# Minibinder variants against the aldo-keto reductase Mvan_2161

The target was the aldo-keto reductase Mvan_2161 from Mycolicibacterium vanbaalenii.

Target sequence: MTSAAAIPTVILNDDNTMPVIGLGVGELSDAEAEQSVLAALEAGYRLIDTAAAYGNEAAVGRAIAKSGVPRGELFVTTKLATDDLGFQSSQDALRASLERLGLDYVDLYLIHWPAGSQGTYVDSWGGLMKLKELGLTRSIGVSNFHAQHLDDIIGLSFFTPAVNQIELHPLLNQAELRAVNAEHGIVTEAYSPLGVGSLLSNPAVTAIADAQDRTPAQVLIRWSLQLGNVVISRSSSPERIKSNLDVFDFELTADQMAALDGLDEGTRFRPDPETYTGS

Starting binder sequence: SSENLRIAEENAEKKDEVLDKLSPDQRRVLKKFFRLMYEFYKKIEPSLLDERRDDLFEALKDTARKNGVKVPEDILEELLDYQIEFTKAAILA

The two are predicted to dock like this:
Amino acid sequence: MTSAAAIPTVILNDDNTMPVIGLGVGELSDAEAEQSVLAALEAGYRLIDTAAAYGNEAAVGRAIAKSGVPRGELFVTTKLATDDLGFQSSQDALRASLERLGLDYVDLYLIHWPAGSQGTYVDSWGGLMKLKELGLTRSIGVSNFHAQHLDDIIGLSFFTPAVNQIELHPLLNQAELRAVNAEHGIVTEAYSPLGVGSLLSNPAVTAIADAQDRTPAQVLIRWSLQLGNVVISRSSSPERIKSNLDVFDFELTADQMAALDGLDEGTRFRPDPETYTGS
Amino acid sequence: SSENLRIAEENAEKKDEVLDKLSPDQRRVLKKFFRLMYEFYKKIEPSLLDERRDDLFEALKDTARKNGVKVPEDILEELLDYQIEFTKAAILA
């Protein structure tokens, strides 16, 4: 029997712990988000990933409240929307997110996108540092940050993000950025681990799935876990939510890992962080 | 105050005089660092700039190195000190 205590965790650079697998709710309706979070918590997930930009934080909050899972067992992530970047506006934005979630704090607050053309992600990082000091978030991190963005905030603030959440799957395996994150002591958190579903029919993936007697989704999630990532997957299907958690009782072989690593071609299914402005 | 505005303008002018002697690539890299430094520190306690001076100097040297621009360390230190005095005065102005 698998419980929340049985799901592995990583230790962040601020000594807080984070589960290695979680449920994301991007692009889900309110009803889908509420149902999916409840199904995930019932299945044993304890990391829930949302964002102000998704527009469904209130639905996530209702699911958490209905679940009966003690708050201290949950790891809740939300993200600062690009329209709210700024020192004070980032602090106002988290307070608004907490109100929608019905929570007194989150476990992790992320700058969702650097949106470098706005020139405000460094100022926003100062705002997140203040929020951590105030205890409104336990950990702070970033999403979609590249090496230069990380150098900017770390080299000026002398405070390292706990997490960098990035698009990461076999077609965009991020070997260089994973190394940059690791060099700083930043945990890599993979989003779109299934390539928005496109990788489920990839011949290398299906061949490994057949050899392992697993689903293509389980193979893709396991690959990312074996790279040392925290993995966020999204589904509105209770059956897939449950099966996507069944990834701790098998291992991909070195040859299978190498086959998936070899698929890398730099394909993005989400916006390019170097040019995305958040609009 | 008018005294802090004068100090800020004087240090900005001195910084620009030194930057104008550098190559376009050197200026671009250093100006970006100083702009981001100003944006970060303008909302934070000015005394932190003095406290973090040596750390900021190391960060500035590292930025120049990572971007492939070679600037003598004494020039980097001079520019940093002008930027620190500018930023402190601008916050107080």

Nothing was measured at the bench, and all structures and effects on binding are computed predictions.

## Binder helix 2, from target Asp152 to Phe87

Our model suggested that Lys32→Arg, in binder helix 2, enhanced recognition of the target. Lysine had formed a salt bridge with target Asp152, and arginine kept it, while binder Leu56 gained contact with target Leu156. Arginine's broad guanidinium group offers more ways to donate hydrogen bonds and may have suited this acidic site, although the contacts at position 32 did not explain the gain. The substitution was carried forward.

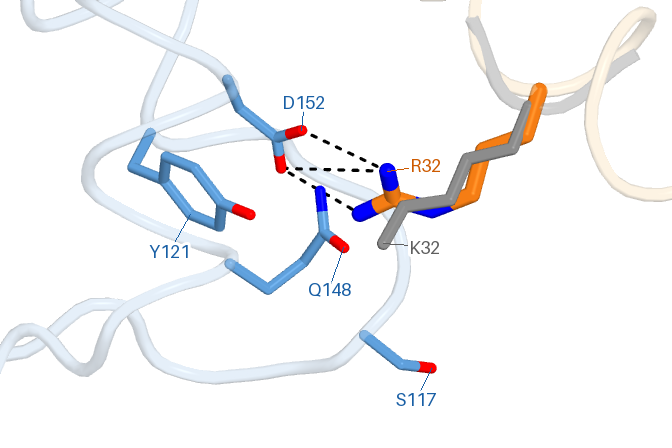
Lys32→Arg, with the old side chain in gray, the new one in orange and target Ser117, Tyr121, Gln148 and Asp152 in blue. Throughout, dashed lines are the polar contacts of just the one model drawn; the text goes by what most predictions agree on, which may be fewer bonds.

With Leu36→Tyr, one turn along the helix, predicted binding weakened relative to the best design so far. Leucine had rested against target Gly119, Val122 and Asp152. Tyrosine kept these neighbors and also reached target Tyr121. Elsewhere, binder Arg32 met target Gln148, but binder Leu56 parted from target Leu156. The large ring perhaps fitted less comfortably despite touching more of the target. Leu36 stayed.

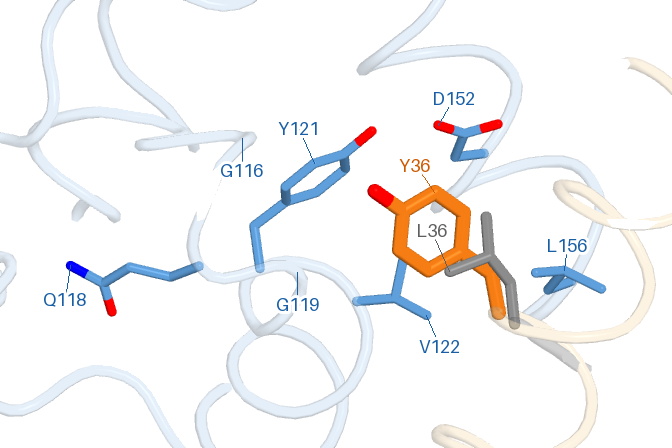
Leu36→Tyr among target residues including Gly119, Tyr121, Val122 and Asp152.

Lys43→His, farther along helix 2, was expected to improve binding. Lysine had simply leaned on target Phe87, a loop residue. Histidine preserved that contact and added a hydrogen bond to target Asp123. Its flat, polar ring plausibly served both the aromatic and the acidic neighbor. This candidate became the best design so far.

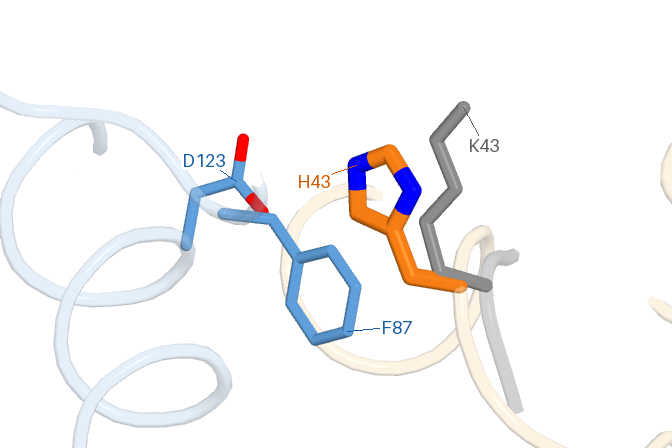
Lys43→His beside target Phe87 and Asp123.

## Side chains facing target Phe158, Val122 and Phe87

In the model, Leu56→Tyr in helix 3 rendered the binder far less sticky toward the target. Both side chains lay against target Leu156 and Phe158, and tyrosine added a hydrogen bond to the Leu156 backbone. However, binder Tyr41 lost its own bond to that backbone, binder His43 lost its bond to target Asp123, and binder Phe40 separated from target Gly126. Making room for the ring may have disturbed the seating of helix 2, a high price for a local hydrogen bond. Leu56 was retained.

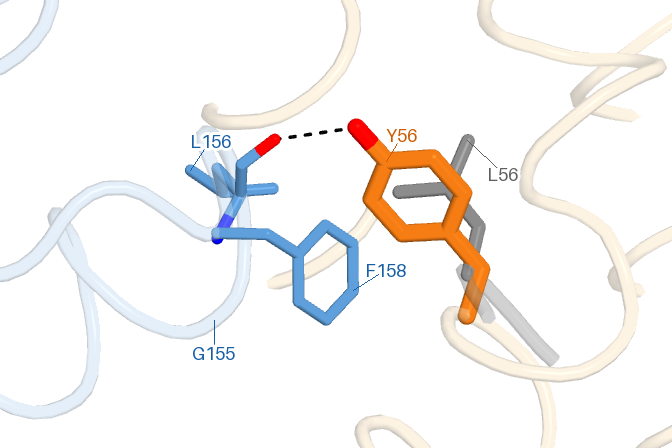
Leu56→Tyr with target Gly155, Leu156 and Phe158.

The calculations suggested that Leu36→Val in helix 2 severely hindered recognition. Like leucine, valine touched target Val122 and Asp152, and it also met target Leu156. Binder Arg32 gained contact with target Gln148 but lost a hydrogen bond to target Tyr121 seen in the best design so far. Valine is shorter and branches close to the backbone, which helices tolerate less well. Together with the tyrosine result, this implied that leucine's particular shape mattered, and it remained in place.

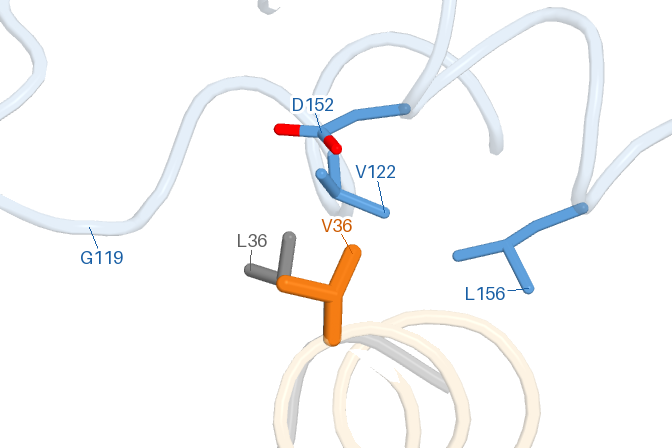
Leu36→Val near target Gly119, Val122, Asp152 and Leu156.

With His43→Trp, computed binding held about steady. Tryptophan maintained the contact with target Phe87 but gave up the hydrogen bond to target Asp123. Its larger aromatic surface may have compensated, which would explain why either ring served at a position where lysine had ranked below histidine. With no clear gain, His43 was kept.

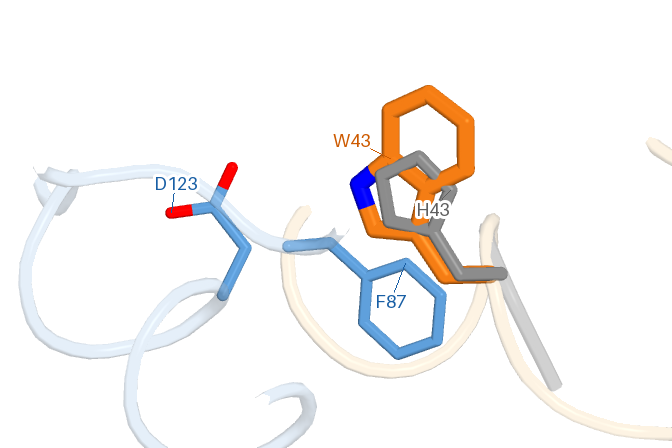
His43→Trp next to target Phe87 and Asp123.

## Target Asp123 and the backbone from Gly155 to Ser157

Glu39→Arg in helix 2 was predicted to strengthen binding. Glutamate had placed a negative charge close to the similarly charged target Asp123. Arginine instead formed a salt bridge with it, lay along target loop residues Gln118 and Gly119, and hydrogen-bonded to the Gln118 backbone. Binder Lys42 also gained a salt bridge to Asp123, binder His43 settled against the same residue, and binder Arg32 reached target Gln148. Turning repulsion into attraction probably helped the neighboring side chains as well. Arg39 joined Arg32 and His43 in the best design so far.

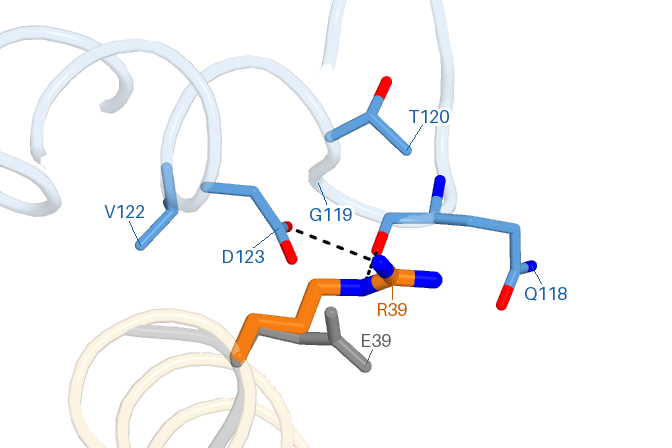
Glu39→Arg with target Gln118, Gly119, Val122 and Asp123.

As modelled, Tyr41→Glu in helix 2 left the binder less adherent to the target. Tyrosine had hydrogen-bonded to the backbone of target Leu156, whereas glutamate only grazed that residue. Binder Arg52 also shifted its backbone hydrogen bond from target Ser157 to Leu156. The shorter, charged glutamate presumably could not reproduce tyrosine's reach or its hydrogen-bond donor. The substitution was dropped.

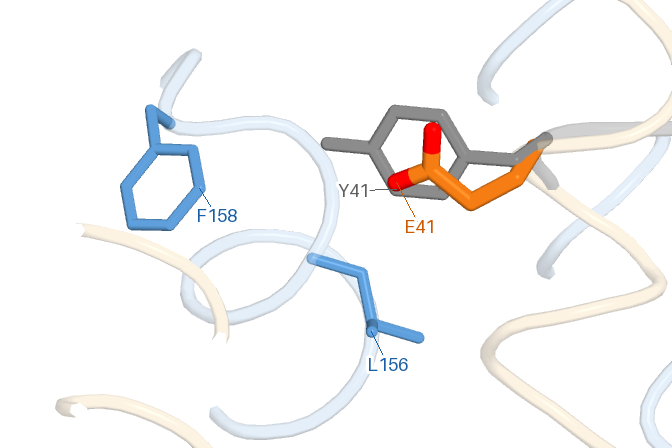
Tyr41→Glu beside target Leu156 and Phe158.

Our model indicated better recognition with Ala59→Thr in helix 3. Alanine had sat against target Gly155, and threonine held that contact while adding a hydrogen bond to its backbone. Binder Leu56 also picked up contact with target Leu156, an interaction that came and went between models. Glycine leaves its backbone accessible, so a small side chain with a hydroxyl was likely a good match. Thr59 was carried forward.

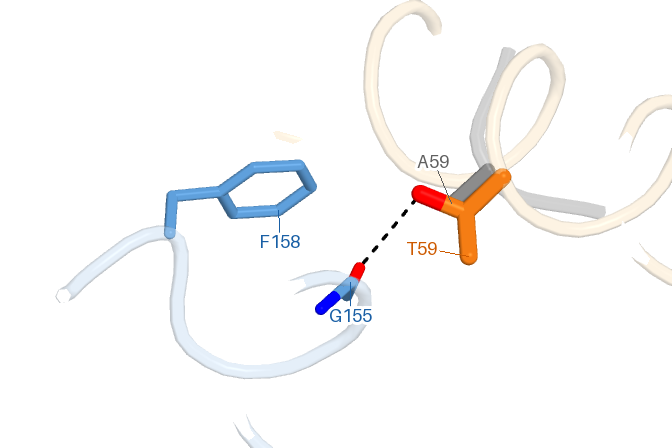
Ala59→Thr near target Gly155 and Phe158.

## Binder helices 3 and 4

With Asp55→Glu in helix 3, predicted binding was essentially unchanged. Both acids rested against target Phe158. The extra methylene preserved the charge and found no new partner, so the added length apparently mattered little. Asp55 stayed.

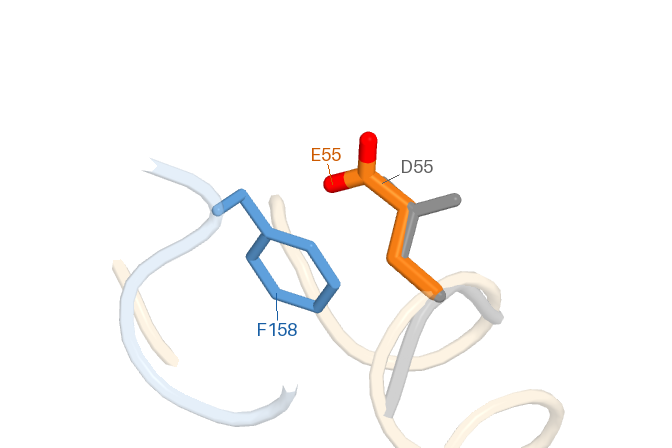
Asp55→Glu alongside target Phe158.

Leu92→Met, in helix 4 near the binder's C terminus, was expected to leave binding much as it was. Neither side chain engaged the target consistently, so exchanging one hydrophobic residue for another probably had little bearing on the interface. Leu92 was kept.

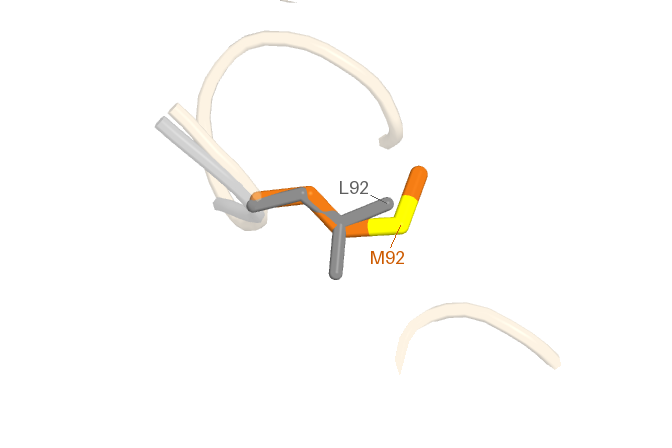
Leu92→Met, with no target residue close enough to be drawn.

Ala64→Val in helix 3 made the modelled binder neither noticeably more nor less sticky. Although this helix contributed to the interface, position 64 made no lasting contact with the target in either form. The added bulk seemed to be tolerated, but the substitution was not adopted.

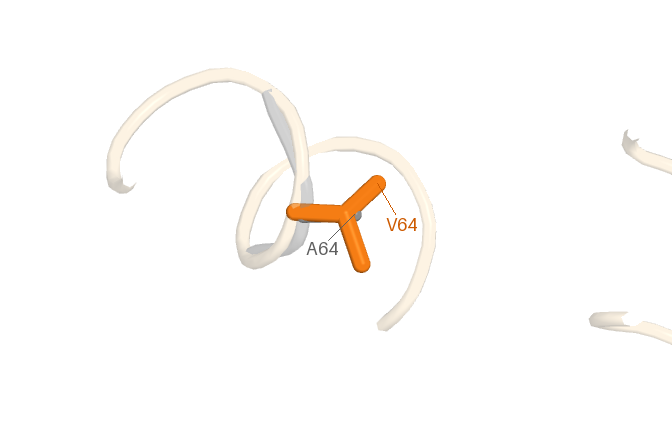
Ala64→Val, with no target residue within drawing range.

## The middle of binder helix 2

The model suggested that Arg39→Pro hindered recognition of the target. Proline still touched target Asp123, but arginine's salt bridge was gone, along with its hydrogen bond to the target Gln118 backbone and its contacts with target Gly119 and Val122. Binder Lys42 lost its salt bridge to Asp123, binder His43 no longer pressed against that residue, and binder Arg32 left target Gln148. Both the missing positive charge and proline's tendency to distort helices could have contributed. Arg39 remained.

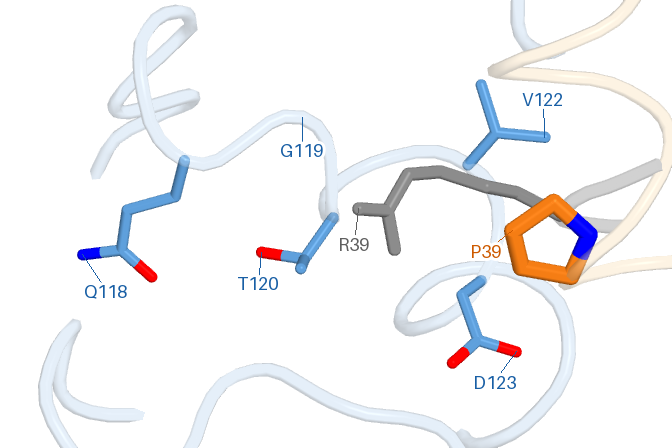
Arg39→Pro with target Gln118, Gly119, Val122 and Asp123.

With Tyr41→Ala, computed binding weakened. The hydrogen bond to the target Leu156 backbone disappeared, and alanine had no persistent partner on the target. Binder Arg52 lost its bond to the target Ser157 backbone, while binder Arg32 and Arg39 lost contact with target Gln148 and Val122, respectively. Because neutral alanine and acidic glutamate both fell short, the absence of tyrosine seemed a better explanation than charge alone. Tyr41 was retained.

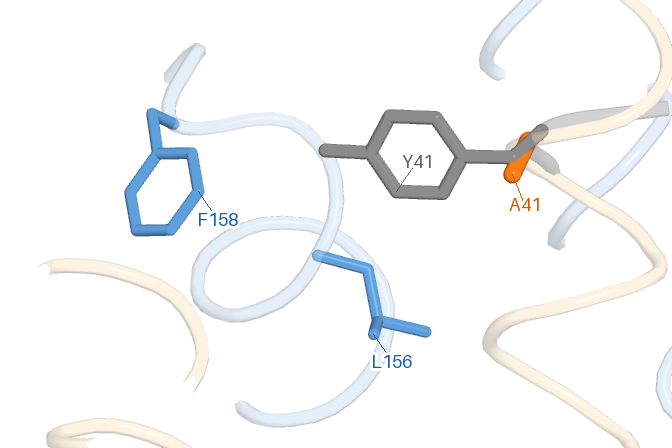
Tyr41→Ala near target Leu156 and Phe158.

## The whole interface

The best design overall carried Lys32→Arg/Glu39→Arg/Lys43→His/Ala59→Thr. It ranked far above the starting design in predicted binding, and its interface was modelled with confidence.

Final binder sequence: SSENLRIAEENAEKKDEVLDKLSPDQRRVLKRFFRLMYRFYKHIEPSLLDERRDDLFETLKDTARKNGVKVPEDILEELLDYQIEFTKAAILA

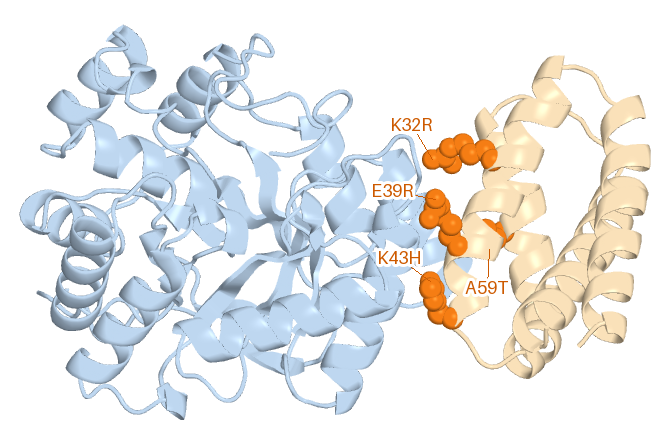
The whole final complex, with the target in pale blue, the binder in pale orange and the side chains that differ from the start as orange spheres.

The predictions favored a hydrophobic center supplied by binder helices 2 and 3. Binder Leu36 and Phe40 covered target Val122, with Phe40 extending to Gly126, Met129 and Ser157. Binder Phe33, Met37 and Leu56 gathered around target Leu156, with Leu56 also meeting Phe158. Of these binder positions, only 36 and 56 were varied, and leucine was preferred at both.

Around that center, the predictions favored positive or hydrogen-bonding partners for the target's acids. These were arginine at binder position 32 for Asp152, arginine at 39 for Asp123, and histidine at 43 between Asp123 and Phe87, where tryptophan did about as well. Binder Lys42 and Lys66, never varied, formed salt bridges with target Asp123 and Asp151. The target's backbone was best served by tyrosine at binder position 41 for Leu156 and threonine at 59 for Gly155, while the unvaried binder Arg52 bonded to Ser157.

The models argued against glutamate or proline at binder position 39, glutamate or alanine at 41, and tyrosine at 36, and most strongly against valine at 36 and tyrosine at 56. Conservative substitutions at 55, 64 and 92 made little predicted difference. Overall, the predictions favored new contacts that left the existing interface intact.